Side-chain edits in a minibinder against prefoldin subunit beta

The binder covers a largely nonpolar surface of prefoldin subunit beta from Methanoculleus marisnigri, where exposed strand edges lie beside helices. Two strands of the 90-residue binder pair with the target's strands through backbone hydrogen bonds, and its C-terminal end rests against a target helix. All structures and effects on binding described here come from computation, not experiment.

Target sequence: MENIPPKVQNQLAMLQQMQQQLQTVVSQKGQYELTIREARRAVEDLADVPEDAAVFMNVGSVMMQKSKEQVLASLNERIETLELRVKSLEKQEKALQGRFEQLSSQIRGALEGKQQPPGPA

Starting binder, the current lead at the outset: GIETKTKTVDAGNYIITFIIEEKGDEIKITVIEKDKKTGEEEIAFIFPFKAPPPDKPQKFYFINASGSAFKAAKRIMKEEFNIEVVKINQ

The predicted pose of the binder on its target:
């Protein structure tokens, strides 16, 4: 601790920022995944609902009547959109994890005083 | 005219108020949730519907409804309108 070079101090601060970014990405992905699961369950449960049934879903704060067909279309469109967002977040997560590990290896090498960081795998 | 009545349900940590407005067979229910500890009030949801014939039980299917306000609404719909509310997506 008492002999940490300024460059390594900056690298440690960057590492902390990457950790926070990673936690944000993982949290956002988790929220979308939960919403997808709920939407898929609703699609499954609607299979047993009559075609002419009164179905109600939220539009803002209002519970609006919609046809079974309209609800299914809305749910499937939402699932598709959210799945694309999850894939994008997965790419961000992997990139952040890779950069975090690379920077962590560089810091470890600098603190040992003699080694170059390992090359990327 | 519009006929209005109010129902209140004690749901533990919350008081749930139902403002029921009737204009002919058109019904609008405003559901308000009050936190007993903070006194904060919030509209949980607004529910417009057309009243079914009173001699025939009916089912309304609600997507992603949950919580104390929904449980209270399910009770009120059965008691006041003879409508069974069925939850979709648990």

The first mutant combines Pro48Tyr and Tyr61Leu. Binder Pro48 touches target Val62, while Tyr61 lies against target Val49, Pro50, Ala53 and Val55 and pairs its backbone with target Ala54 and Phe56. With these edits, the target is predicted to find the binder a far looser partner. No reliable bound arrangement emerges. Leucine may fail to cover the patch beneath the tyrosine ring, but either edit could be responsible.

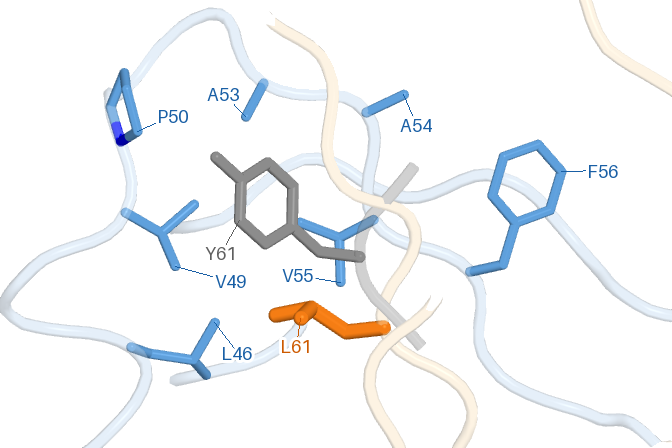
Tyr61Leu near target Val49, Pro50, Ala53 and Val55, with the old side chain gray, the new one orange and target residues blue. Dashes in these pictures mark polar contacts in a single prediction; some don't hold up in repeat predictions, and the text doesn't count them.

The next mutant carries Ile46Trp, Phe47Leu and Gln90Arg. Binder Ile46 pairs with the backbone of target Ser61 and Met63 and touches Val62, Phe47 meets target Phe56, and Gln90 grazes target Arg41 and Asp45. Computed affinity seems about the same as the current lead's. Trp46 keeps the pairing and adds side-chain contact with target Ser61, and Leu47 still reaches target Phe56, suggesting that position 47 needs no ring.

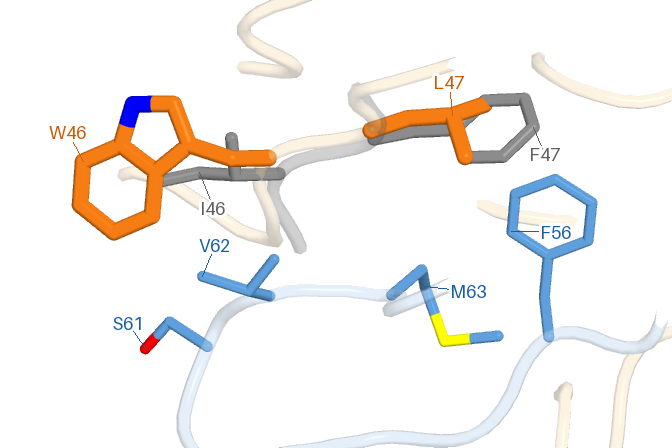
Ile46Trp and Phe47Leu beside target Phe56, Ser61, Val62 and Met63.

Ile46His alters the same strand-pairing residue, together with Lys59Ser, where the lysine only brushes target Ala54. This mutant is expected to bind about as avidly as the current lead. His46 gives up contact with target Val62 but retains the backbone hydrogen bonds, which probably matter more here.

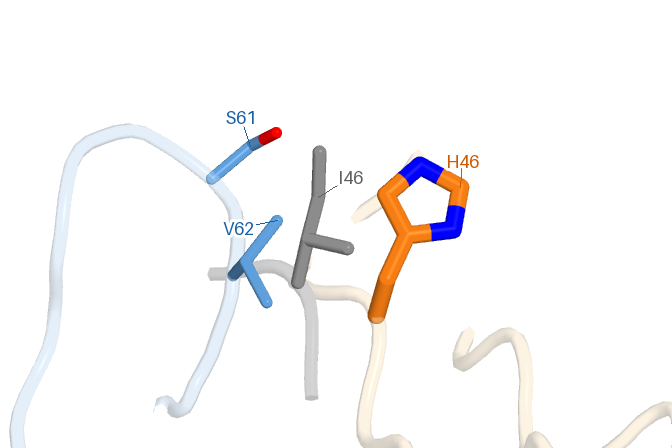
Ile46His beside target Ser61 and Val62.

Another mutant joins Tyr61Leu to Ile63Phe, Ile88Arg and Asn89Arg. Near Tyr61, binder Ile63 nestles among target Leu46, Val55, Met57 and Val71. Ile88 touches target Ala42 and Asp45, and Asn89 meets target Glu38, Arg41, Ala42 and Asp45. The edits yield a binder modelled to grip far less firmly, with no dependable placement on the target. Loss of the tyrosine, crowding by phenylalanine and new charges against the helix are all plausible causes.

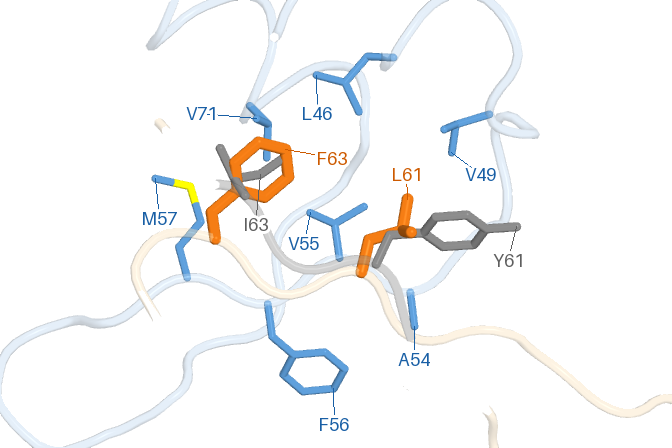
Ile63Phe and Tyr61Leu among target Leu46, Val49, Val55, Met57 and Val71.

Ile46Thr shortens the side chain beside target Val62, and Ala73Phe enlarges a binder helix residue with no lasting target contact. Should the binder carry both, its predicted affinity holds roughly steady. Thr46 loses target Val62 but preserves the strand pairing. Elsewhere, binder Phe47 gains target Met63 and Phe49 loses target Phe56. Position 46 again appears to work mainly through its backbone.

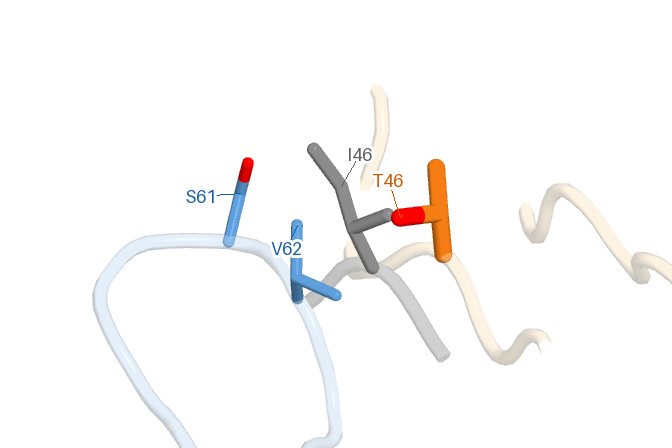
Ile46Thr beside target Ser61 and Val62.

Ile63Val and Asn89Gly trim the isoleucine in the target's nonpolar pocket and remove the asparagine side chain that hydrogen-bonds to the backbone of target Glu38. With both edits, the target is predicted to find the binder a tighter partner, and this mutant becomes the current lead. Val63 and Gly89 keep only their backbone hydrogen bonds, to target Phe56 and Asp45 respectively. The contacts do not explain the gain, though smaller residues might let the chains settle together with less strain.

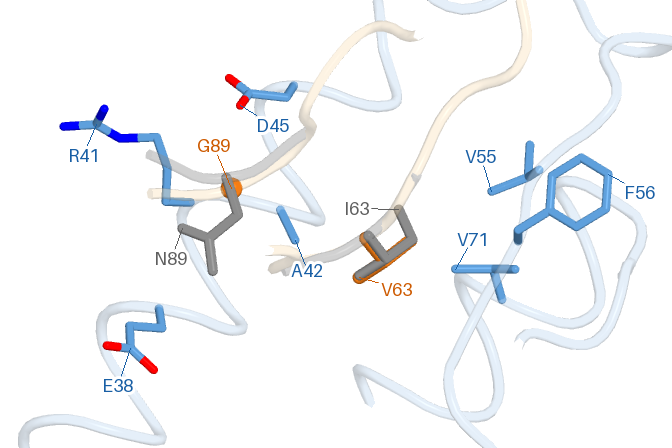
Ile63Val and Asn89Gly near target Glu38, Asp45, Phe56 and Val71.

Lys5Thr, Phe47Leu and Asn64Leu are added to this background. Binder Lys5 is off the interface, Phe47 touches target Phe56, and the loop residue Asn64 skims target Glu38, Ala39 and Ala42. Computed affinity appears slightly higher, so all three edits enter the current lead. Leu64 rests against target Glu38 and Ala42, Leu47 retains target Phe56, and Val63 now reaches target Leu75. Better nonpolar coverage of the helix is a likely reason, although Asn64Leu is not tested alone.

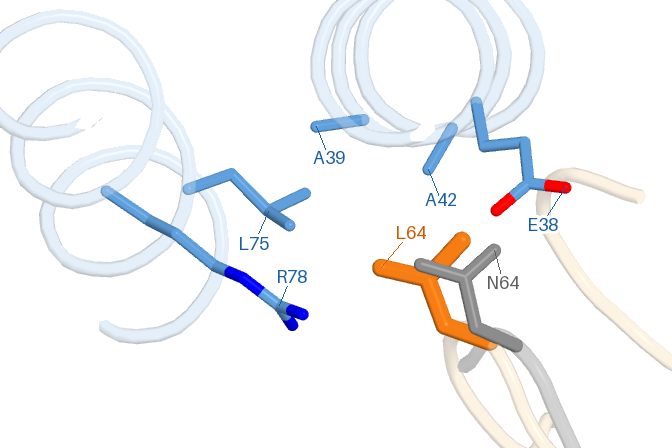
Asn64Leu facing target Glu38, Ala39 and Ala42.

The next mutant combines Pro48Val, Tyr61Leu and Val63Phe. In the current lead, Pro48 touches target Val62, Tyr61 covers target Val49, Ala53 and Val55, and Val63 meets target Met57, Val71 and Leu75. The mutant is expected to bind far less avidly, and its complex cannot be modelled with confidence. Tyr61Leu is common to all three such failures so far, which casts suspicion on it, but each also alters position 48, position 63 or both.

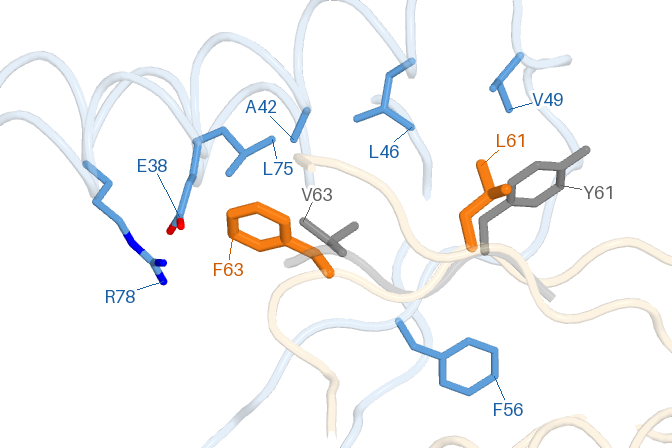
Val63Phe and Tyr61Leu near target Leu46, Val49, Phe56 and Leu75.

Thr6Ile and Asn13Asp, both off the interface, accompany Leu64Gln and Gln90Asn. Binder Leu64 lies against target Glu38 and Ala42, and Gln90 grazes target Glu38 and Arg41. These edits yield a binder predicted to grip about as firmly as the current lead. Gln64 keeps target Ala42 and hydrogen-bonds to the backbone of target Glu38, perhaps offsetting lost nonpolar contact, while Asn90 stays peripheral.

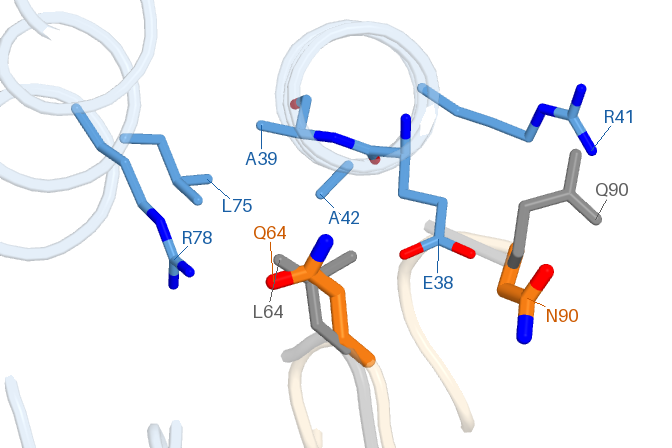
Leu64Gln and Gln90Asn near target Glu38, Arg41 and Ala42.

Pro48Ile, Phe60Trp, Ile88Tyr and Gly89Gln all alter interface residues. Binder Pro48 touches target Val62, Phe60 covers target Ala54 and Phe56, Ile88 fits against target Ala42, Asp45 and Leu46, and the Gly89 backbone bonds to target Asp45. Should the binder carry these edits, its predicted affinity falls sharply. Trp60 keeps the same partners, but Ile48 loses target Val62, Tyr88 exchanges target Ala42 and Leu46 for Val49, and Gln89 loses the hydrogen bond. Added bulk may unseat the binder's end from the helix, and replacing the proline may also contribute.

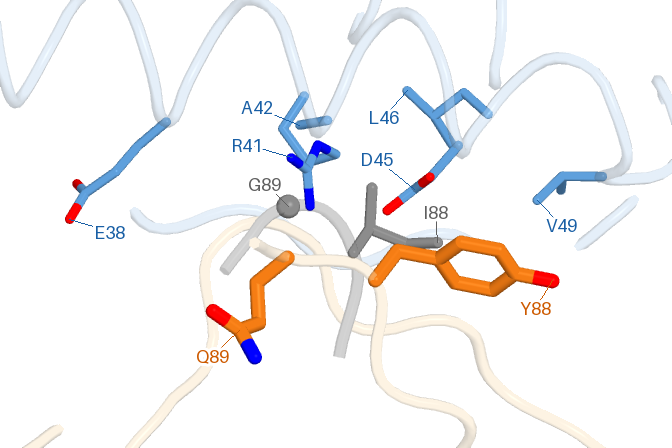
Ile88Tyr and Gly89Gln near target Ala42, Asp45, Leu46 and Val49.

Thr8Val, Lys23Glu, Glu40Ile and Arg75Lys change binder strand and helix residues that make no persistent target contact. With these edits, the target is expected to find the binder an essentially unchanged partner. The new side chains also stay off the interface, which probably explains the result.

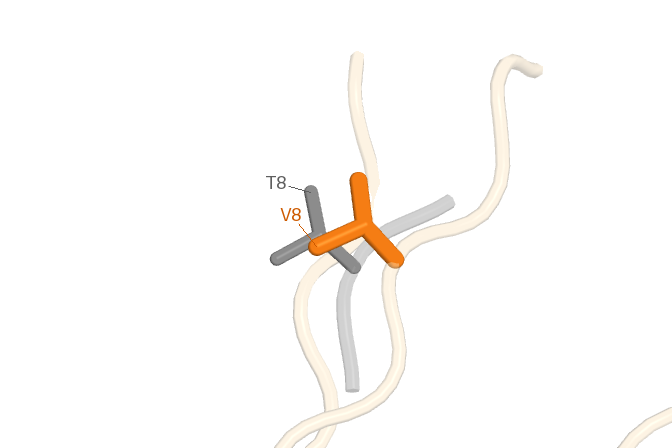
Thr8Val, with no target residue close enough to draw.

Leu64Phe replaces the leucine against target Glu38 and Ala42, alongside Ile2Val, Lys71Glu and Ala72Val outside the interface. Modelled affinity seems about equal to the current lead's. Phe64 keeps both partners and reaches target Leu75, but binder Val63 loses that same residue, so the ring may simply redistribute contact.

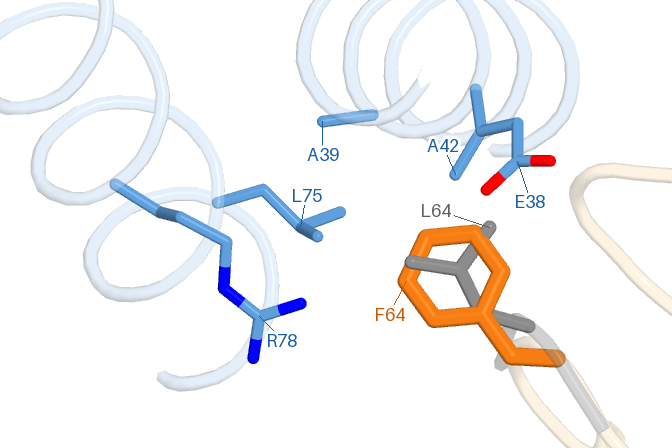
Leu64Phe near target Glu38, Ala42 and Leu75.

Ile27Val and Ser68Pro alter a binder strand and the binder helix, at sites that do not engage the target. This mutant is predicted to bind about as avidly as the current lead. Neither new residue joins the interface, and binder Ile88 loses target Leu46 at no evident cost.

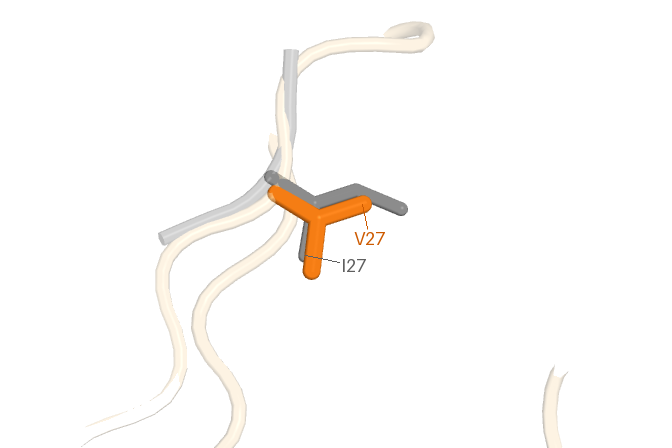
Ile27Val, with no target residue close enough to draw.

Ser68Pro is then paired with Arg75Lys, another helix site lacking regular target contact. The pair yields a binder modelled to grip about as firmly as the current lead. Both sites remain off the interface, while binder Leu64 loses target Ala42 and Ile88 loses target Leu46, suggesting some play in the fit along the target helix.

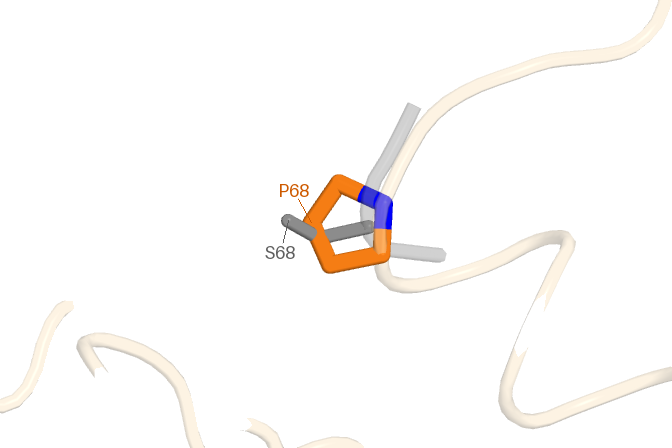
Ser68Pro, with no target residue close enough to draw.

Lys23Glu, Lys34Arg, Met77Leu and Lys87Phe likewise replace binder residues with no sustained target contact. Should the binder carry all four, its predicted affinity rises slightly, and this mutant becomes the current lead. None of the new side chains engages the target, so the contacts leave the gain unexplained.

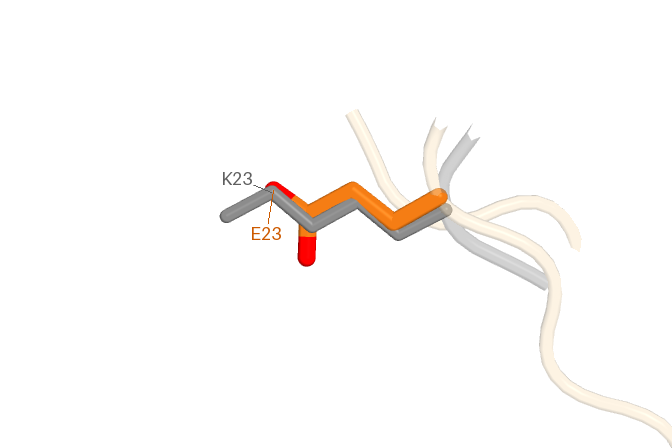
Lys23Glu, with no target residue close enough to draw.

This last mutant is the best overall and is predicted to bind far better than the starting binder, with a confidently modelled interface. It carries Lys5Thr, Lys23Glu, Lys34Arg, Phe47Leu, Ile63Val, Asn64Leu, Met77Leu, Lys87Phe and Asn89Gly.

Final binder: GIETTTKTVDAGNYIITFIIEEEGDEIKITVIERDKKTGEEEIAFILPFKAPPPDKPQKFYFVLASGSAFKAAKRILKEEFNIEVVFIGQ

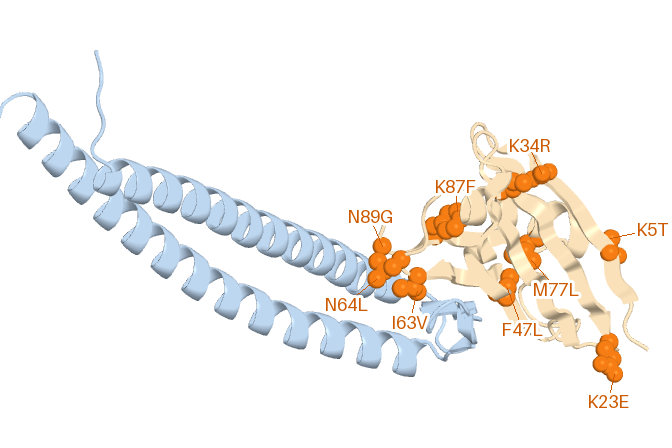
The final complex, with the target pale blue, the binder pale orange and side chains that differ from the start as orange spheres.

The predictions favor a binder that pairs its backbone with the target's strands at positions 46, 61 and 63 and surrounds target Phe56 and Met63 with nonpolar side chains, here binder Phe45, Leu47, Phe49, Phe60, Phe62 and Phe70. Binder position 46 accepts varied side chains, and 47 takes leucine or phenylalanine. Against the target's helices, the favored binder residues are a compact valine at 63, leucine at 64 (with glutamine or phenylalanine tolerated), isoleucine at 88 and glycine at 89. The predictions also favor keeping binder Tyr61 and Pro48 and avoiding phenylalanine at 63 or long, bulky residues at 88 and 89, although each of these cautions rests on mutants with several edits.